# Substitutions in a minibinder for a nitroimidazole resistance protein

The target is the 5-nitroimidazole antibiotic resistance protein from Bacillota.

Target sequence: MRKMRLAKREIQEKKRLMEILEQAKVLRIGTMDQDGIYIVPVNYGYSWEEGEPLRFYIHSAKEGRKVQAFAAREDVGFELDLEQGVIRGTYTCSYSYAYQSITGTGKIRLLENREEKEHGLSRIMEHMAPEAELSFSPDMLQAVNVYCLETVSFRGKERKPKKTEEEEKTDDQS

Starting binder: DLIEEVIEEIREEYSDYPGFTVEEKGDIVIVRATDENGDVVTFLFQKLDDGKILMLELHTDDNRIDKPFIISN

Co-folded model of the target and the binder:
């Protein structure tokens, strides 16, 4: 795994990474086809059980460029982020951007088994609309594509906003 | 009749373009519309046990995000 150039910005704790996963709504998937490299934004669900890799779930129409690309190539890149705004420093040239992001690589596959598709749709709905338990009819499951992106590697990175005076006082107290 | 209300809203949104269809297929309703680029948008409806509606909005245009909805009164 490549060493991150600015290791102090790496997010290593799973709890913090899960907070980012829960708050973000758009996953950007990078893929390739005969027309070149392109990126498709999607809404997603996720699972990250003990001893299992992080997995994303997306739904899709049965047709489209991404459907053909995913069928031809399982290897994808991905990114998601939370932007917290432009950070203005005390120096003229020290503008910066507060963010939290997760980037990585993985393998995407179409879920064909009914139980897997139902699980994937449930994860998407739980992330996007967590209020209700859902039961999906067989007709609904047959009318939609559901993909699982199983991550191979990923890293979280952040640029924190400035600490407030209150937070600085708390940090100084040991 | 909540599904019929949503279908009429979709029909109005896509009224400038031909190709609007509504199909009942088993336990779901399938609505297909054509957007300003000539691309198909599909809406899949399923009634839920509590009277709410699950709707999936699915695009063939990769610049549009496919969206899930839970719709209620």
């Amino acid at each position: 795994m490549r060493k991150m150039r600015l290791a102090k910005r790496e997010i290593q704790e799973k709890k913090r990474l899960m907070e980012i996963l829960e708050q973000a709504k758009v996953l950007r998937i990078g893929t390739m086809d005969q027309d070149g490299i392109y990126i498709v934004p999607v809404n997603y669900g996720y699972s990250w059980e003990e001893g299992e890799p992080l997995r994303f779930y997306i739904h899709s129409a049965k047709e489209g460029r991404k459907v053909q690309a995913f069928a031809a190539r399982e290897d994808v890149g991905f990114e998601l982020d939370l932007e917290q705004g432009v950070i203005r420093g005390t120096y003229t040239c020290s503008y910066s951007y507060a963010y939290q992001s997760i980037t990585g690589t993985g393998k995407i596959r179409l879920l064909e088994n009914r139980e897997e598709k139902e699980h994937g749709l449930s994860r998407i709905m739980e992330h996007m609309a967590p209020e209700a338990e859902l039961s999906f009819s067989p007709d609904m499951l047959q009318a939609v594509n559901v993909y699982c992106l199983e991550t191979v590697s990923f890293r979280g990175k952040e640029r924190k906003p400035k600490k407030t005076e209150e937070e600085e006082k708390t940090d100084d107290q040991s | 009749d909540l599904i019929e209300e949503v279908i009429e809203e979709i029909r109005e949104e896509y009224s400038d373009y031909p190709g609007f269809t509504v199909e009942e297929k088993g336990d779901i309703v399938i609505v297909r519309a054509t957007d300003e680029n000539g691309d198909v948008v599909t809406f899949l409806f399923q009634k839920l046990d509590d009277g709410k509606i699950l709707m999936l909005e699915l695009h063939t245009d990769d610049n549009r995000i496919d969206k899930p909805f839970i719709i209620s009164n």

All structures and effects described here are computed predictions and may not reflect real binding.

## Isoleucine in place of Pro68, valine in place of Ile70

Problem: Is this mutant predicted to bind more tightly than the current lead, the starting binder?

Solution: No, about as tightly, so the lead stands. On the binder's last strand, Ile68 keeps the target's Met125 and Met128 and adds its His59, while the shorter Val70 loses target Leu134. Gain and loss may cancel.

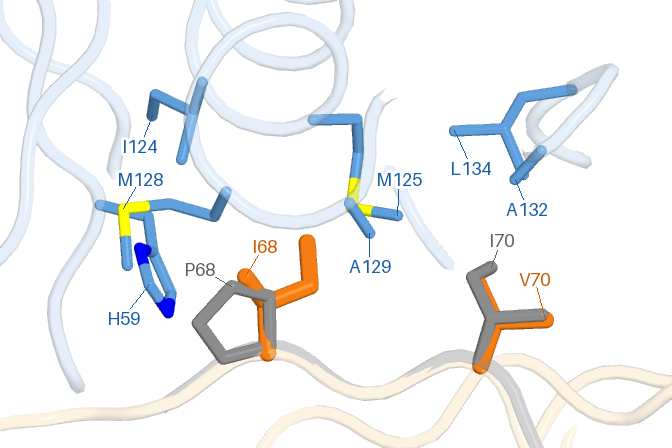
Isoleucine at 68 and valine at 70 near target Met125 and Met128, with old side chains gray, new ones orange and target residues blue. Only one of the repeated predictions is pictured each time, with dashes for its possible hydrogen bonds; a bond that most other predictions lack is treated as absent in the text.

## Lysine in place of Asp27, valine in place of Pro68

Problem: True or false: this mutant's predicted binding is weaker than the current lead's.

Solution: True. Lys27, in a loop, removes a like-charge pairing with target Asp139, and Val68 keeps both target methionines. The binder's Leu56 and Ile65 each lose a contact, but the cause is unclear.

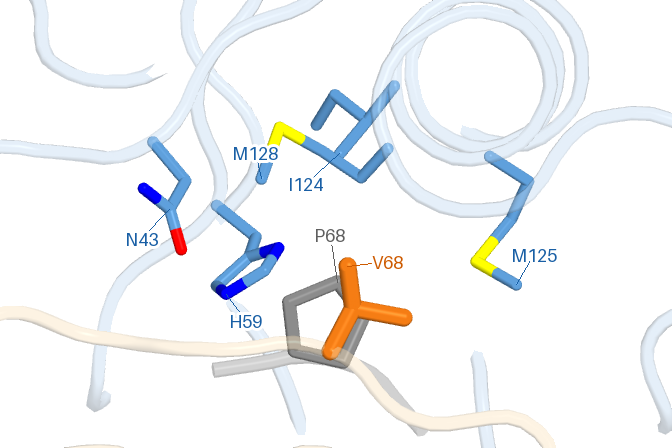
Valine at 68 beside target Met125 and Met128.

## Lysine in place of Ile28, methionine in place of Ile70

Problem: Is modelled binding lost with this pair?

Solution: Yes, it declines sharply. The binder's Ile28, on the second strand, rests against target Asp139 and Met140; lysine keeps only Asp139. Met70 gives up target Met125 and Ala129 and gains Glu131. Both substitutions shed hydrophobic contact, a plausible cause.

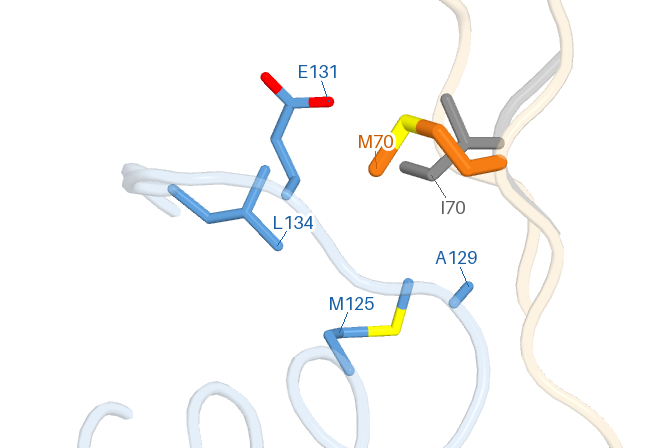
Methionine at 70 with target Met125, Glu131 and Leu134.

## Phenylalanine in place of Leu54

Problem: What happens to predicted affinity with this substitution?

Solution: It holds steady, and the lead stays. From the fourth strand, the ring keeps leucine's target partners, Met125, Phe136 and Met140, and adds Leu134. This hydrophobic patch apparently accepts extra bulk without rewarding it.

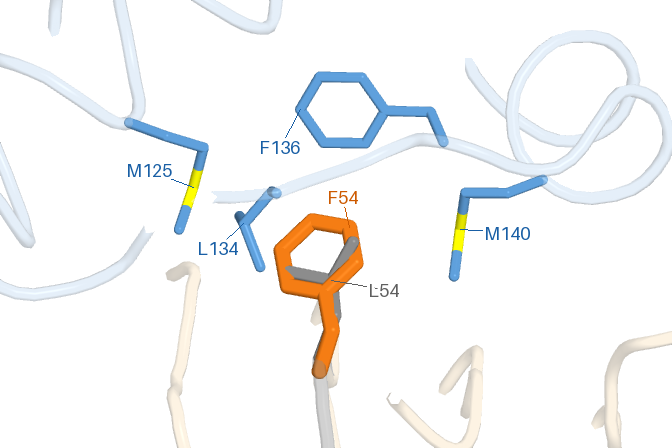
Phenylalanine at 54 among target Met125, Leu134, Phe136 and Met140.

## Glutamine in place of Ile28, tyrosine in place of Leu54

Problem: Would you say this pair pushes expected affinity up or down?

Solution: Far down. The mutant has no reliable placement, so its contacts are unknown. Both substitutions bring polar groups to positions that touch target Met140, which may be costly.

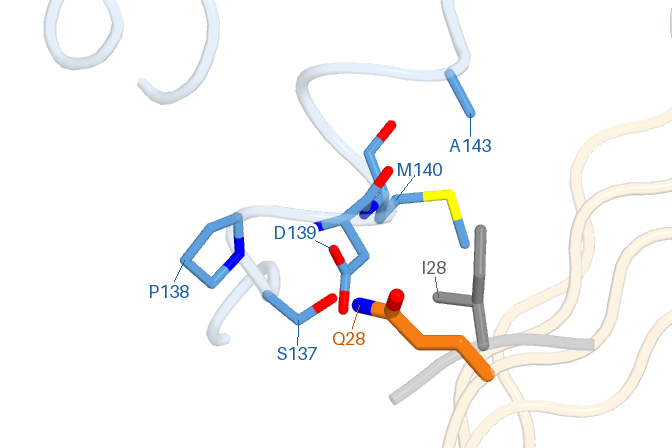
Glutamine at 28, overlaid on the earlier pose, near target Asp139 and Met140.

## Tyrosine in place of Asp62, methionine in place of Ile70

Problem: Is this mutant predicted to bind more tightly than the current lead?

Solution: No, about equally, so neither substitution is kept. Loop residue 62 trades its salt bridge with target Lys66 for packing against Tyr38 and Val40 and a hydrogen bond to Arg65. These may offset Met70's retreat to target Leu134 alone.

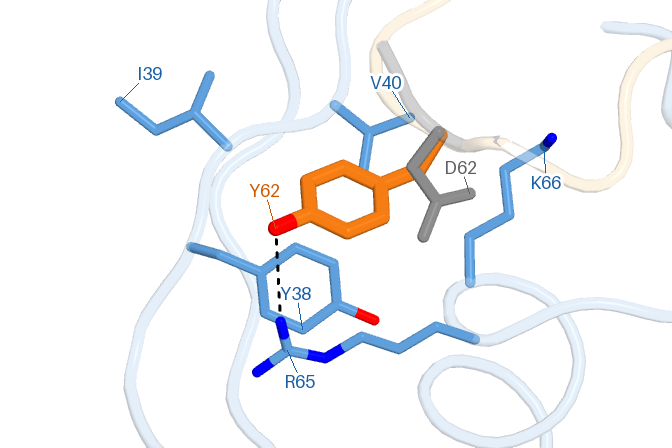
Tyrosine at 62 beside target Tyr38, Val40 and Arg65.

## Phenylalanine in place of Leu44, methionine in place of Ile65

Problem: True or false: this mutant's modelled binding is weaker than the current lead's.

Solution: True. Phe44, on the third strand, adds target Val144 to Met140 and Ala143, but the binder's Leu56 loses Val144 and His59, suggesting crowding. Loop residue Met65 loses target Asn43. Either substitution could be responsible.

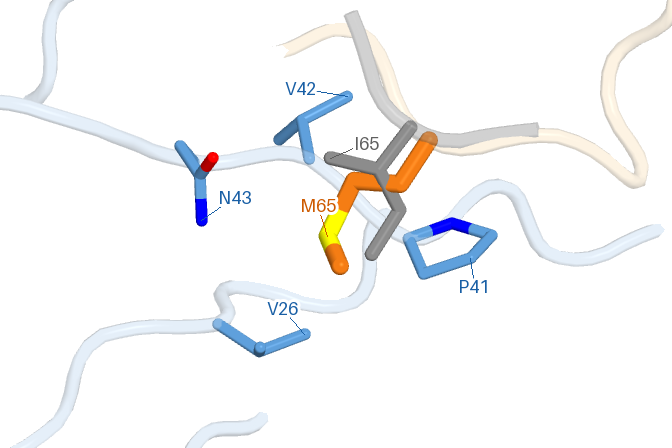
Methionine at 65 with target Val26, Pro41, Val42 and Asn43.

## Glutamine in place of Ile28

Problem: Is predicted binding lost with glutamine alone?

Solution: Yes, severely. Like lysine, it loses target Met140, and the binder's Asp27 loses its backbone hydrogen bond to target Asp139. A hydrophobic side chain here seems to anchor the neighboring loop. This substitution could by itself explain the drop seen alongside Tyr54.

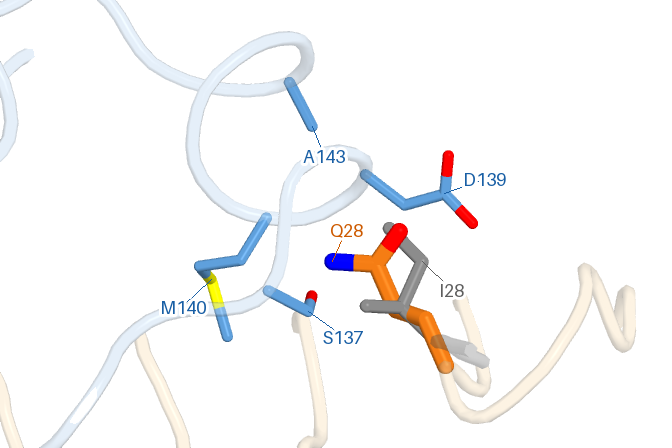
Glutamine at 28 near target Asp139 and Met140.

## Phenylalanine in place of both Leu44 and Leu54

Problem: What happens to computed affinity when both rings are introduced?

Solution: It falls, although Phe44 gains target Val144 and Phe54 gains target Leu134. Phe54 alone is neutral, so suspicion rests on Phe44, present in two weaker mutants and perhaps too bulky.

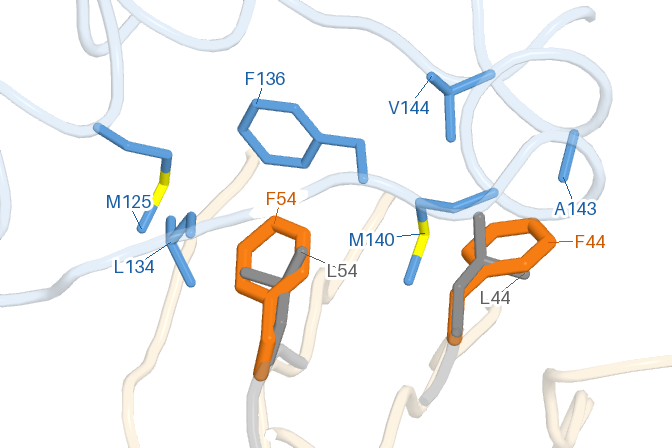
Phenylalanines at 44 and 54 around target Phe136, Met140 and Val144.

## Isoleucine in place of Asp27, tyrosine in place of Gln46

Problem: In your view, does this pair move predicted affinity up or down?

Solution: Steeply down, with no dependable bound arrangement. The lead's Gln46, on the third strand, hydrogen-bonds to the backbone of target Ser135 and Ser137. Tyrosine probably cannot copy that geometry, though Ile27 may also contribute.

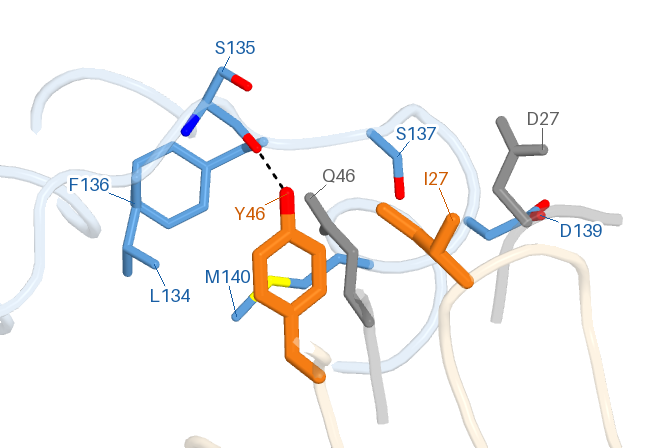
Tyrosine at 46 and isoleucine at 27 near target Ser135, Ser137 and Asp139.

## Arginine in place of Leu44, lysine in place of Gln46

Problem: Is this mutant expected to bind more tightly than the current lead?

Solution: No, far less tightly, and its position is uncertain. Arginine puts a charge where leucine meets target Met140 and Ala143, and lysine, unlike glutamine, cannot accept a hydrogen bond. Either might disrupt the interface.

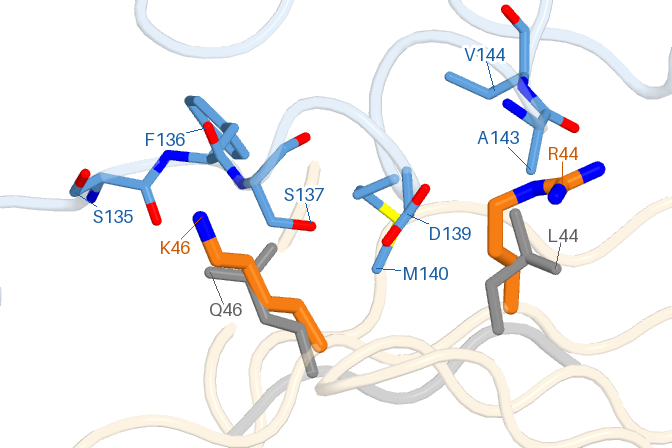
Lysine at 46 and arginine at 44, overlaid on the earlier pose, near target Ser137 and Met140.

## Tyrosine in place of Leu56

Problem: True or false: tyrosine here weakens predicted binding relative to the current lead.

Solution: True. On the fourth strand, it keeps target His59 and Met140 but loses Val144, while the binder's Leu54 loses target Met125. The larger ring probably unsettles the surrounding packing.

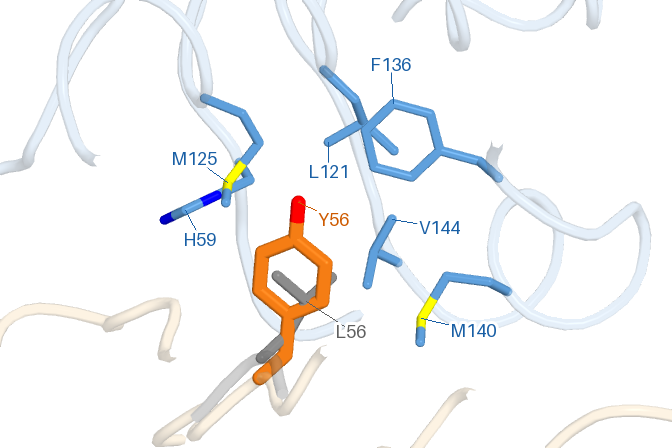
Tyrosine at 56 among target His59, Met140 and Val144.

## Glutamate in place of Asp62, phenylalanine in place of Ile65

Problem: Is modelled binding lost with these loop substitutions?

Solution: No, it is preserved, and the lead is unchanged. Glu62 moves the salt bridge from target Lys66 to Arg65. Phe65 keeps isoleucine's partners, target Val26, Pro41, Val42 and Asn43. This loop seems adaptable.

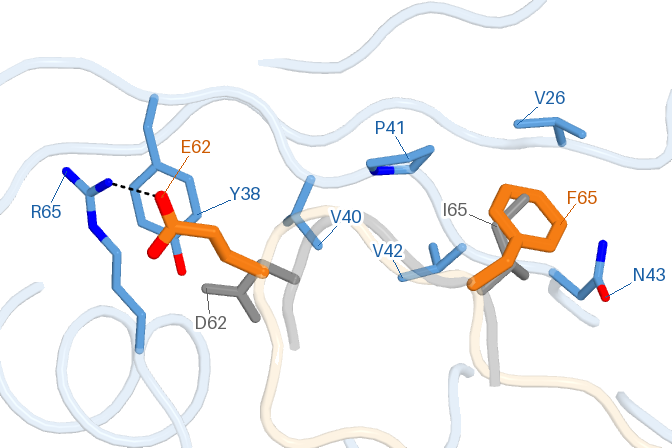
Glutamate at 62 and phenylalanine at 65 with target Arg65, Val26 and Pro41.

## Glycine in place of Gln46, tyrosine in place of Leu58

Problem: What does this pair do to expected affinity?

Solution: It falls heavily, and no convincing complex emerges. Glycine removes glutamine's hydrogen-bonding side chain, while tyrosine may crowd target Ser60, Ala61 and Val144, where leucine fits. Their effects cannot be separated.

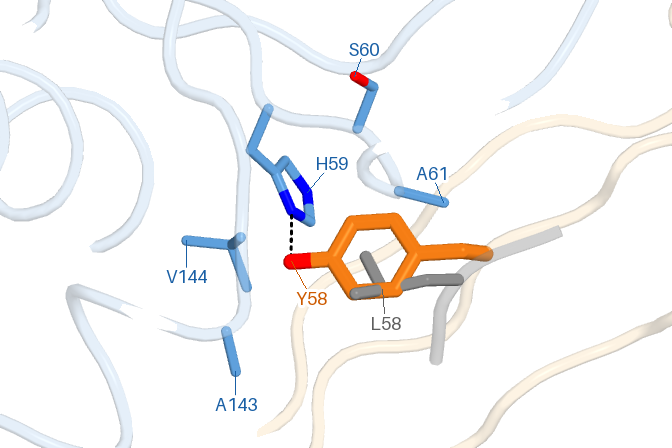
Tyrosine at 58 near target Ser60, Ala61 and Val144.

## Serine in place of Asp66

Problem: Which way do you think serine pushes predicted affinity?

Solution: Up, and this mutant becomes the current lead. The loop aspartate forms a salt bridge with target Lys66 and a hydrogen bond to the Ala61 backbone; serine merely grazes target Asn43 and His59. The contacts do not explain the gain. Perhaps stripping water from the aspartate costs more than its bonds return.

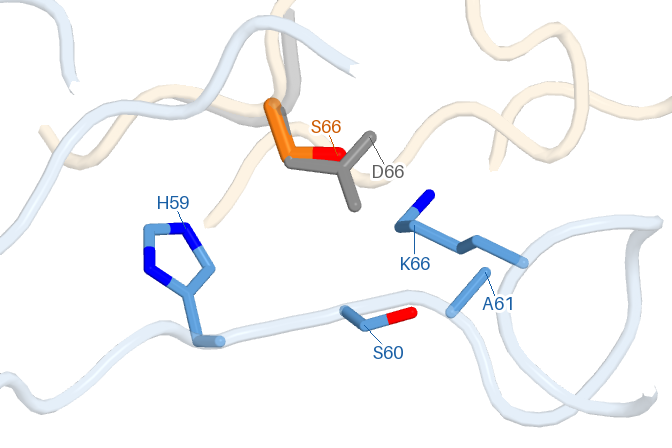
Serine at 66 near target His59, Ala61 and Lys66.

## Leucine in place of Lys67

Problem: Is this mutant predicted to bind more tightly than the current lead, which now carries Ser66?

Solution: No, less tightly. On the last strand, leucine only brushes target Asn43 and His59, as lysine does, and the binder's Asp62 loses its hydrogen bond and packing with target Lys66. A greasy side chain seems to offer little beside these polar residues.

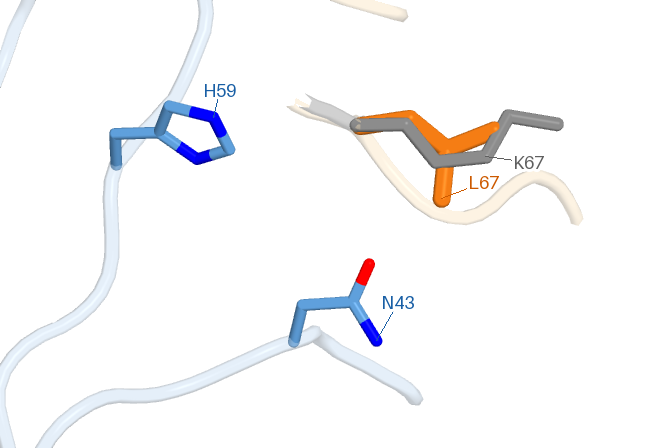
Leucine at 67 near target Asn43 and His59.

## Glutamate in place of Asp27, lysine in place of Arg64

Problem: True or false: this mutant's computed binding is weaker than the current lead's.

Solution: False; it is tighter, and both substitutions join Ser66 in the lead. Glu27 keeps the backbone hydrogen bond to target Asp139 without holding a like charge close to it, and the binder's Gln46 gains a hydrogen bond to target Ser137. Reduced repulsion may help, but loop position 64 could contribute despite making no steady contact.

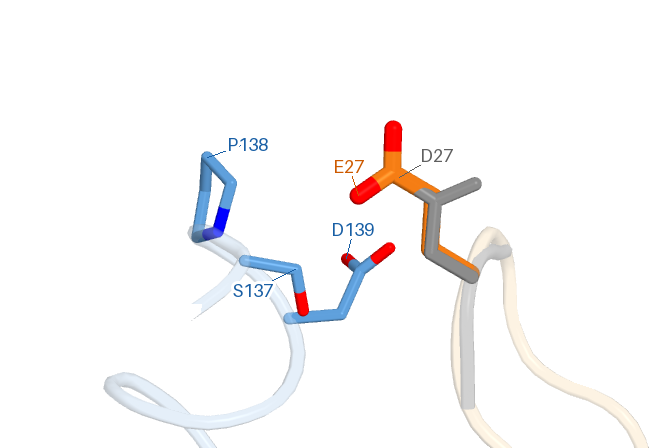
Glutamate at 27 beside target Ser137 and Asp139.

## Phenylalanine in place of His59, threonine in place of Lys67

Problem: Is predicted binding lost with these binder substitutions?

Solution: No, it is gained, and both are kept. Thr67 hydrogen-bonds to target Asn43, which neither lysine nor leucine does. Phe59, on the fourth strand, only skims target Ala61 and Lys66, like histidine. The new bond is a plausible explanation, though neither substitution is tested alone.

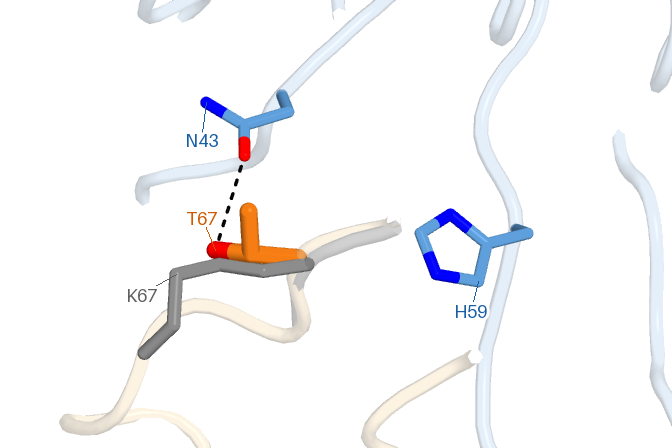
Threonine at 67 with target Asn43 and His59.

## What the target wants from a binder

This last mutant is the best design. It carries Glu27, Phe59, Lys64, Ser66 and Thr67, has a confidently modelled interface, and is predicted to bind far better than the starting binder.

Final binder: DLIEEVIEEIREEYSDYPGFTVEEKGEIVIVRATDENGDVVTFLFQKLDDGKILMLELFTDDNKISTPFIISN

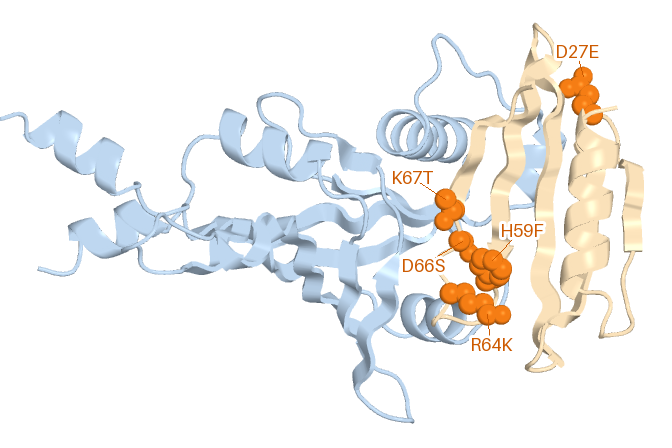
The final complex, with the target pale blue, the binder pale orange and the substituted side chains as orange spheres.

The predictions favor a hydrophobic face of moderate side chains. The binder's Ile28, Leu44, Leu54 and Leu56 surround target Met140, Leu58 meets Val144, and Pro68 and Ile70 cover Met125. Polar replacements at 28 and aromatic rings at 44 or 56 are best avoided, while 54 tolerates phenylalanine. Gln46 is worth keeping for its hydrogen bonds to the target's backbone: every mutant replacing it fares far worse, though each carries a second substitution.

At the edges, the predictions favor small polar side chains at 66 and 67, near target Asn43, and perhaps glutamate at 27, beside target Asp139. The binder's loop is more forgiving, accepting an acid or tyrosine at 62 and isoleucine or phenylalanine at 65.